A phenylalanine sits on a helix of UPF0225 protein ERS370011_02718, in a site that mixes oily side chains with charged ones. This protein is our target, and we compare variants of a 63-residue minibinder against it. Every structure and binding change here is computed, and none is observed in an experiment.

Target sequence: MSAKLLACPCGSGIDYPACCGRWHHGEAAAPDAASLMRSRYSAFVLDELDYLLRTWHPASRPASLTPNPPDLKWLGLQVRRHEQQDDSHARVEFVARYRQAGRATRLHEISRFEKIEGRWYYLDGDFPS

Starting binder: MTREQRLARRAVLLAPEYSPFAQEIAYRALRLANRARTERQRRRVRKYFEVLAEMFGEEFLNQ

Structure prediction before any mutation:
């Protein structure tokens, strides 16, 4: 049945229920920024839209999201670097790839994360060169 | 309203037709555009529209 019973989309090598699925389904909050970033990638892959909203910085969170279009396919994630800057701030550098309309594209981002009241949130990012 | 603010507000309206990731990038751009005070900060915002255009279509670069 569901692709959610297979390897986690984040590329950890662990099955989804024991990996990003733990955070998506509320067993606990993601323990660090890298885990949060992996889990948000998996949420984009799996249309876990509520999870994306819950982990977005609360000051600018939209009311709702719409799912991926049928022709967009995420191809993978590579986490390149995880830097915890202090107790409540971190950066994660990653490359994600996707295909749409037969064309593969590469997204390279350095994302910033902030911990608020014990939970990590996605804040924003920069797109290197 | 600045050019970056106008583009970001338009991107927020367009993004639901494309993906939740397009929506995320558009809202990030709007937040940054609303806070931008310098040309360097506005250039940072403009990079977001370049990413949206590359991923989803050049309509994200139109005013």
């Amino acid at each position: 049945m569901s692709a959610k019973l297979l390897a986690c989309p984040c590329g950890s090598g662990i099955d989804y229920p024991a990996c990003c699925g733990r955070w998506h389904h509320g067993e606990a909050a993601a323990p660090d920024a890298a885990s949060l970033m992996r889990s948000r990638y998996s949420a984009f892959v799996l249309d876990e839209l509520d999870y994306l909203l819950r982990t977005w910085h609360p000051a600018s969170r939209p009311a709702s999201l719409t799912p991926n279009p049928p022709d967009l396919k995420w191809l993978g994630l590579q986490v390149r670097r995880h830097e915890q800057q202090d107790d409540s701030h971190a950066r994660v550098e990653f490359v994600a790839r996707y295909r749409q309309a037969g064309r593969a594209t590469r997204l390279h981002e350095i994302s910033r994360f902030e911990k608020i009241e014990g939970r990590w949130y996605y804040l924003d990012g920069d797109f290197p060169s | 309203m600045t050019r970056e603010q106008r583009l970001a507000r338009r991107a927020v309206l367009l993004a639901p037709e494309y993906s939740p990731f397009a929506q995320e990038i558009a809202y990030r751009a709007l937040r940054l555009a609303n806070r931008a005070r310098t040309e360097r900060q506005r250039r940072r915002v403009r990079k977001y529209f370049e990413v949206l255009a590359e991923m989803f279509g050049e309509e994200f670069l139109n005013q």

That phenylalanine is the target's Phe44, and the binder's second helix lies against it. Each variant is built from the baseline, the best design so far, and judged against it. Edits are always in the binder.

## Glutamate 24 to isoleucine

Does changing glutamate 24 to isoleucine leave the target bound more firmly than the baseline does?

Prediction: No, less firmly. On the second helix, binder Glu24 forms a salt bridge with target Arg40 and rests against target Phe44, Trp56 and Tyr122. Isoleucine keeps the aromatic contacts but offers Arg40 no polar partner, which may explain the loss.

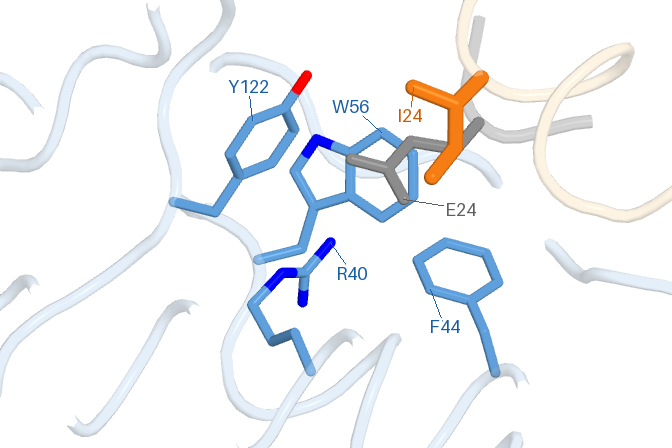
Glutamate 24 (gray) to isoleucine (orange), with target Arg40, Phe44, Trp56 and Tyr122 (blue). In every panel, a dashed line is a polar contact in that particular model; the description keeps to bonds found in a majority of the models.

## Glutamate 54 to aspartate

Is glutamate 54 to aspartate neutral for binding?

Prediction: Yes, neutral. This third-helix residue trades contact with target Thr105 for a salt bridge to target Arg103. A new charge pair need not bring a net gain.

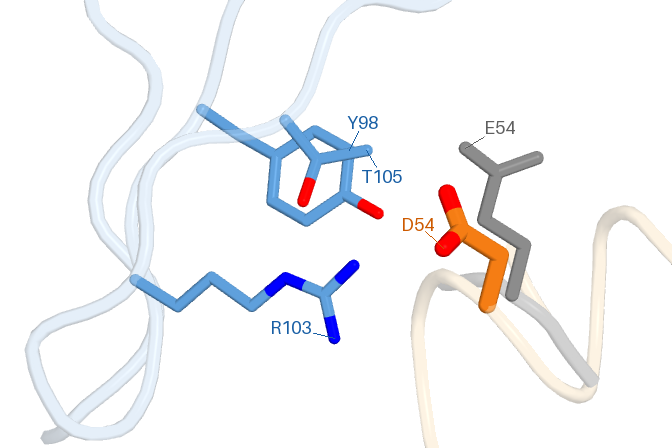
Glutamate 54 to aspartate, with target Tyr98, Arg103 and Thr105.

## Glutamate 24 to aspartate

Is the glutamate 24 to aspartate variant expected to bind more strongly?

Prediction: No, it appears comparable. The shorter acid still touches target Phe44 and Trp56 but loses Tyr122 and the Arg40 salt bridge. Set beside isoleucine, this suggests that polarity matters more here than the bridge itself.

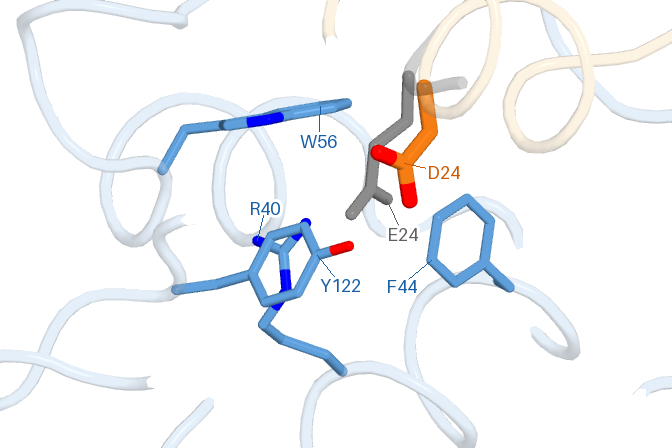
Glutamate 24 to aspartate, with target Arg40, Phe44, Trp56 and Tyr122.

## Positions 23, 24 and 31

Do glutamine 23 to methionine, glutamate 24 to valine and arginine 31 to methionine make the association less stable?

Prediction: Yes, less stable. In the baseline, these second-helix residues respectively hydrogen-bond to target Thr66, pair with Arg40 and touch Ser60. The variant cannot be placed reliably, so its contacts are unknown. Lost polarity is a plausible cause, but no single edit can be blamed.

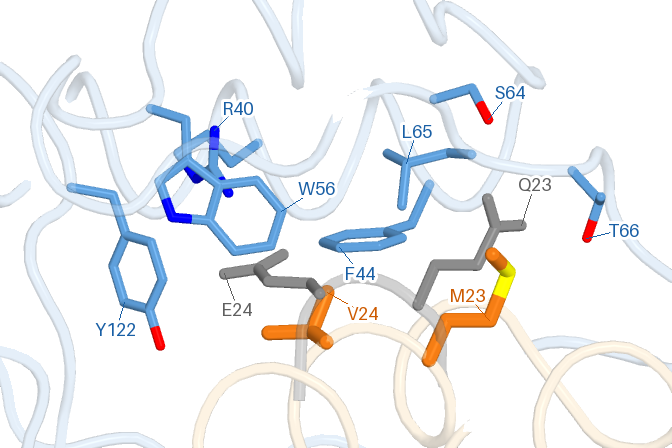
Glutamate 24 to valine and glutamine 23 to methionine, with target Arg40, Phe44 and Thr66.

## Glutamate 54 to tyrosine

Would you expect glutamate 54 to tyrosine to give a firmer hold on the target?

Prediction: No, the hold is about as firm. Tyrosine keeps the contact with target Thr105, and its backbone hydrogen-bonds to target Arg103. Neighboring binder residues gain packing too, without evident benefit.

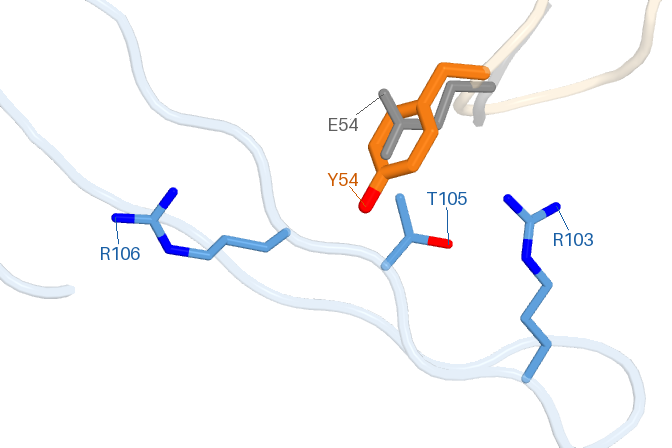
Glutamate 54 to tyrosine, with target Arg103, Thr105 and Arg106.

## Positions 21, 44 and 54

Are phenylalanine 21 to tyrosine, arginine 44 to lysine and glutamate 54 to glutamine neutral together?

Prediction: Yes, neutral. The ring at binder position 21 stays against target Phe44, Trp74 and Leu107, adding a hydrogen bond to Glu109. On the third helix, binder Lys44 keeps the salt bridge to target Asp126 but loses that to Asp124, while binder Gln54 only grazes target Thr105. Gains and losses may cancel.

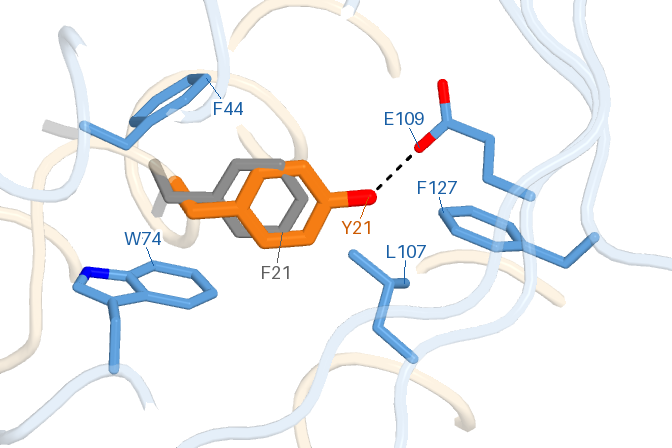
Phenylalanine 21 to tyrosine, with target Phe44, Trp74, Leu107 and Glu109.

## Proline 20 to threonine

Is the proline 20 to threonine variant predicted to bind more strongly?

Prediction: No, it appears comparable. Early in the second helix, binder Pro20 touches target Phe44, Leu49, Leu65, Pro67 and Asn68. Threonine gives up Leu49 and Pro67 but hydrogen-bonds to Asn68, perhaps an even exchange.

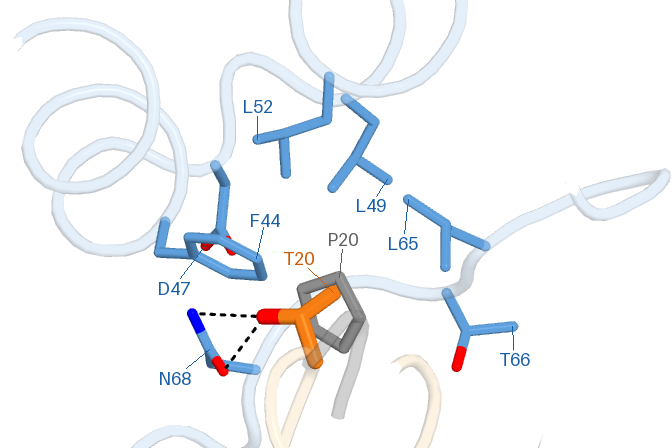
Proline 20 to threonine, with target Phe44, Leu49, Leu65 and Asn68.

## Positions 20, 28 and 44

Do proline 20 to tryptophan, arginine 28 to tyrosine and arginine 44 to isoleucine destabilize the association?

Prediction: Yes, it becomes far less stable. In the baseline, binder Arg28, on the second helix, pairs with target Glu109, and binder Arg44 with target Asp124 and Asp126. No trustworthy arrangement emerges for the variant, so lost charges and crowding by tryptophan are only possible explanations.

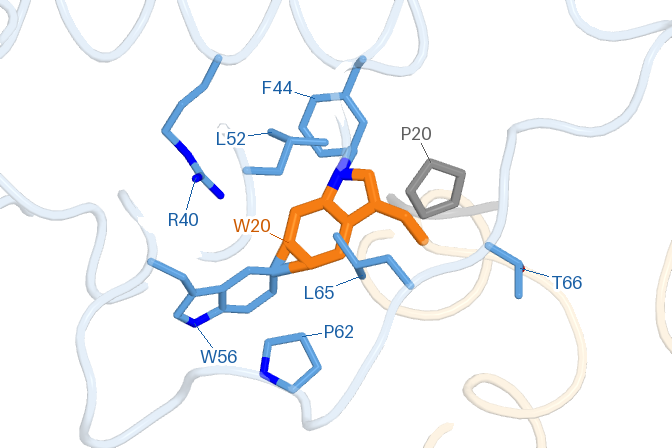
Proline 20 to tryptophan, with target Phe44, Leu52, Trp56 and Leu65.

## Positions 21, 25 and 28

Do you think phenylalanine 21 to valine, isoleucine 25 to leucine and arginine 28 to tyrosine leave the target bound more firmly?

Prediction: No, far less firmly. The edits remove the ring beside target Trp74, reshape the side chain at target Phe127 and take away the charge facing target Glu109. Any of these could contribute, and how the variant sits is uncertain.

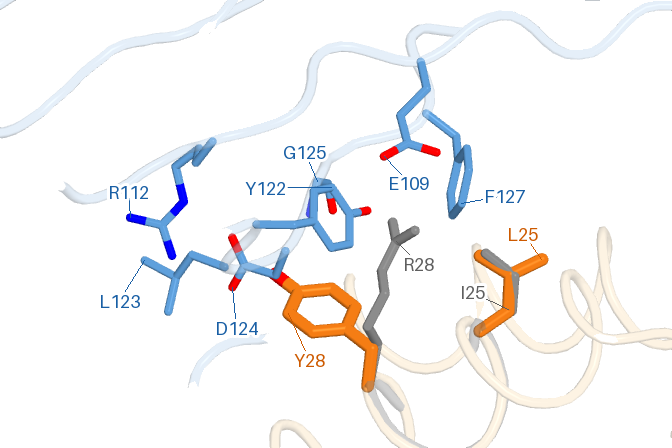
Arginine 28 to tyrosine and isoleucine 25 to leucine, overlaid on the baseline pose, with target Glu109, Tyr122 and Phe127.

## Tyrosine 48 to arginine

Is tyrosine 48 to arginine neutral as far as binding goes?

Prediction: No, it is detrimental. At this third-helix position, both residues lie against target Phe127 and hydrogen-bond to the Gly125 backbone. Arginine even adds a salt bridge to target Asp126, so the contacts do not readily explain the result.

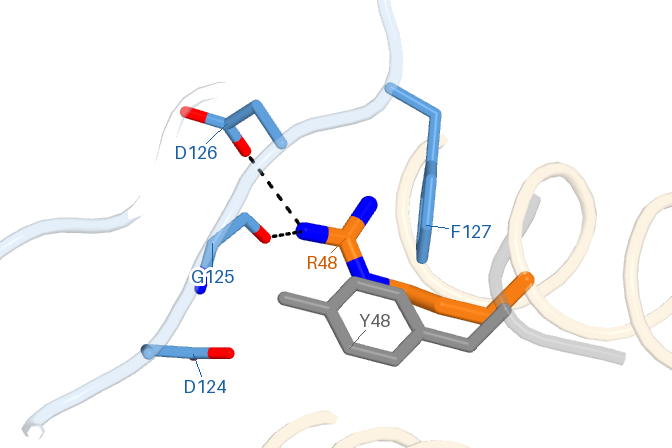
Tyrosine 48 to arginine, with target Gly125, Asp126 and Phe127.

## Phenylalanine 21 to glutamate

Is the phenylalanine 21 to glutamate variant expected to bind more strongly?

Prediction: No, it appears to bind more weakly. Glutamate meets the same target residues, Phe44, Trp74 and Leu107. Drawing a charge out of water into such oily surroundings is probably costly.

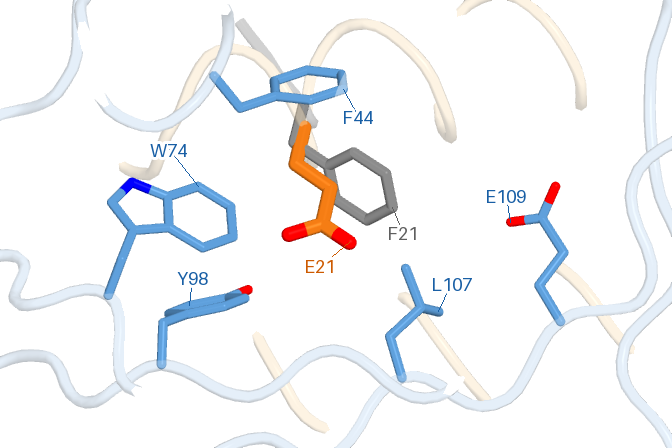
Phenylalanine 21 to glutamate, with target Phe44, Trp74 and Leu107.

## Proline 20 to leucine

Does proline 20 to leucine make the association less stable?

Prediction: No, it becomes far more stable. Leucine retains target Phe44, Leu49, Leu65 and Asn68, leaves Pro67 and reaches Asp47 and Leu52. Its backbone also hydrogen-bonds to Asn68. Threonine makes that bond without a gain, so better filling of this largely hydrophobic patch is the likelier cause. This variant becomes the baseline.

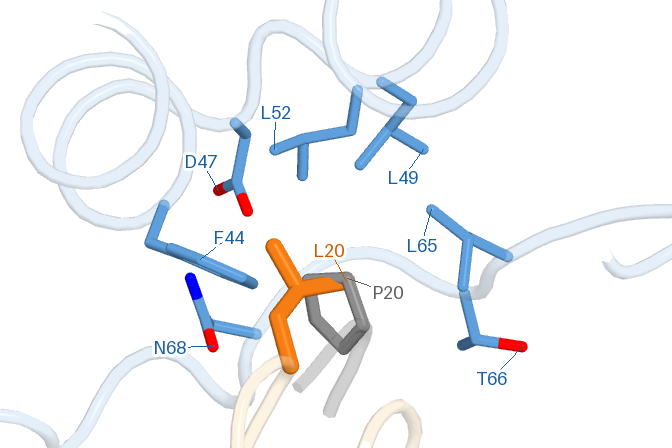
Proline 20 to leucine, with target Phe44, Asp47, Leu49, Leu52, Leu65 and Asn68.

## Tyrosine 18 to phenylalanine

Would you say tyrosine 18 to phenylalanine leaves the target bound more firmly?

Prediction: No, about as firmly. This first-helix residue hydrogen-bonds to target Gln100 through its backbone either way, so the hydroxyl seems dispensable.

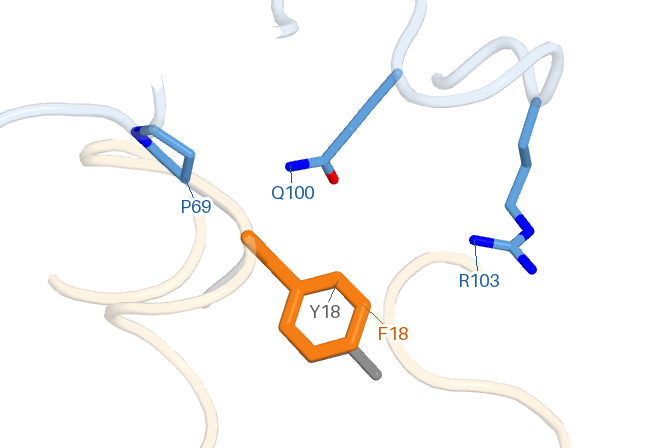
Tyrosine 18 to phenylalanine, with target Pro69, Gln100 and Arg103.

## Phenylalanine 21 to isoleucine

Is phenylalanine 21 to isoleucine a neutral edit?

Prediction: No, it is detrimental. In the current baseline, binder Phe21 touches target Tyr41, Phe44, Trp74, Ala96, Tyr98 and Leu107. Isoleucine loses Tyr41 and Ala96, and binder Ser19 lets go of target Tyr98. A shorter side chain that branches near the backbone may fit this pocket poorly.

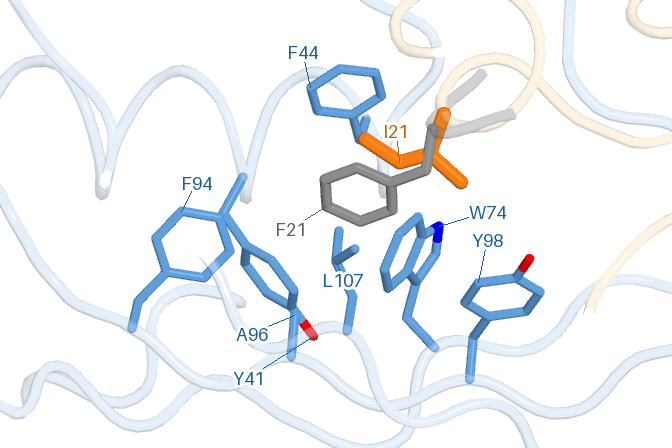
Phenylalanine 21 to isoleucine, with target Tyr41, Phe44, Trp74, Ala96 and Tyr98.

## Proline 16 to glutamine

Is the proline 16 to glutamine variant predicted to bind more strongly?

Prediction: No, it appears to bind more weakly. On the first helix, binder Pro16 rests against target Thr66, which glutamine hardly reaches. Binder Tyr18 also loses its backbone bond to target Gln100. Proline's rigidity may help position this segment.

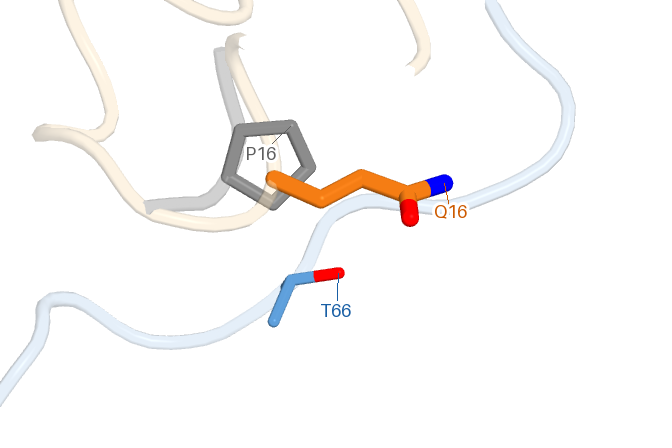
Proline 16 to glutamine, with target Thr66.

## Positions 21, 24 and 31

Do phenylalanine 21 to methionine, glutamate 24 to glutamine and arginine 31 to phenylalanine make the association less stable?

Prediction: No, it becomes more stable. Binder Met21 keeps target Phe44, Trp74, Ala96 and Leu107, though not Tyr41 or Tyr98. Binder Gln24 replaces the salt bridge to target Arg40 with a hydrogen bond and removes a negative charge near target Glu109, possibly easing repulsion. Binder Phe31 still touches target Ser60 but lacks arginine's bond to the Ala59 backbone. Credit cannot be divided among the edits, and all three enter the baseline.

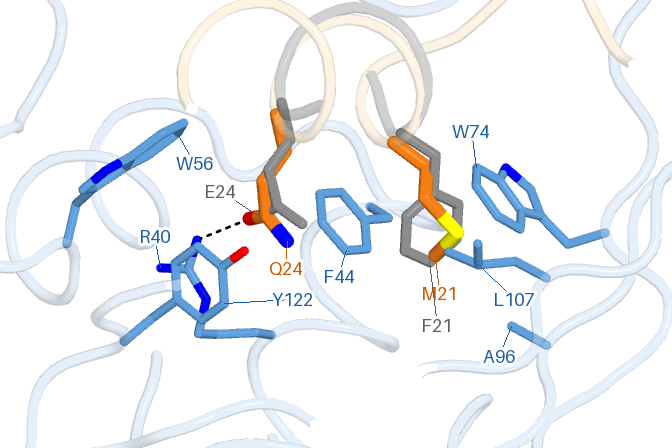
Phenylalanine 21 to methionine and glutamate 24 to glutamine, with target Arg40, Phe44, Trp74 and Tyr122.

## Methionine 55 to isoleucine

Do you expect methionine 55 to isoleucine to leave the target bound more firmly?

Prediction: No, about as firmly. Either side chain touches target Thr105 from the third helix, and the baseline keeps methionine.

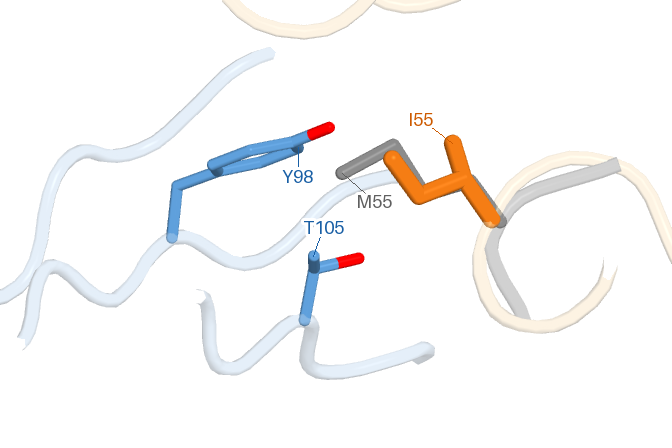
Methionine 55 to isoleucine, with target Tyr98 and Thr105.

## What the target wants

The best design carries proline 20 to leucine, phenylalanine 21 to methionine, glutamate 24 to glutamine and arginine 31 to phenylalanine. It is predicted to bind far better than the start.

Final binder: MTREQRLARRAVLLAPEYSLMAQQIAYRALFLANRARTERQRRRVRKYFEVLAEMFGEEFLNQ

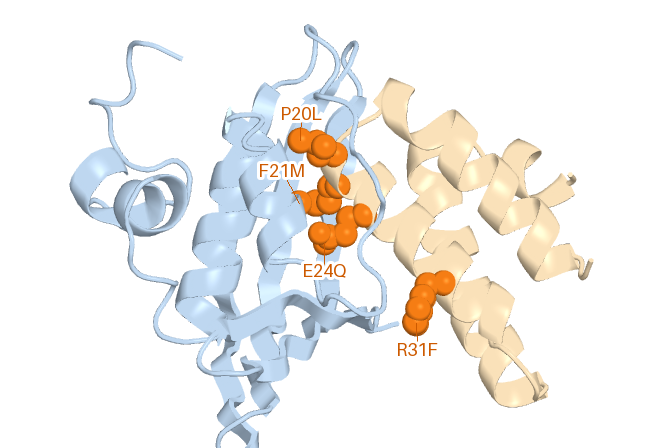
The final complex, with the target pale blue, the binder pale orange and side chains that differ from the start as orange spheres.

The predictions favor a second helix fitted closely around target Phe44. The clearest preference is leucine at binder position 20, among target Leu49, Leu52 and Leu65. Position 21 suits an aromatic ring or, in the combination tried, methionine, while glutamate and isoleucine fare worse. Position 24 favors a polar side chain near target Arg40, and it need not be charged.

Around this core, the predictions favor keeping binder Pro16 against target Thr66 and binder Tyr48 against target Phe127. Binder Arg28 and Arg44 end up paired with target aspartates, and removing their charges looks risky, although that evidence comes only from combined edits. Binder positions 18, 54 and 55 tolerate the replacements tried. Avoid judging an edit by a new salt bridge alone, since the largest predicted gain here appears to come from hydrophobic fit.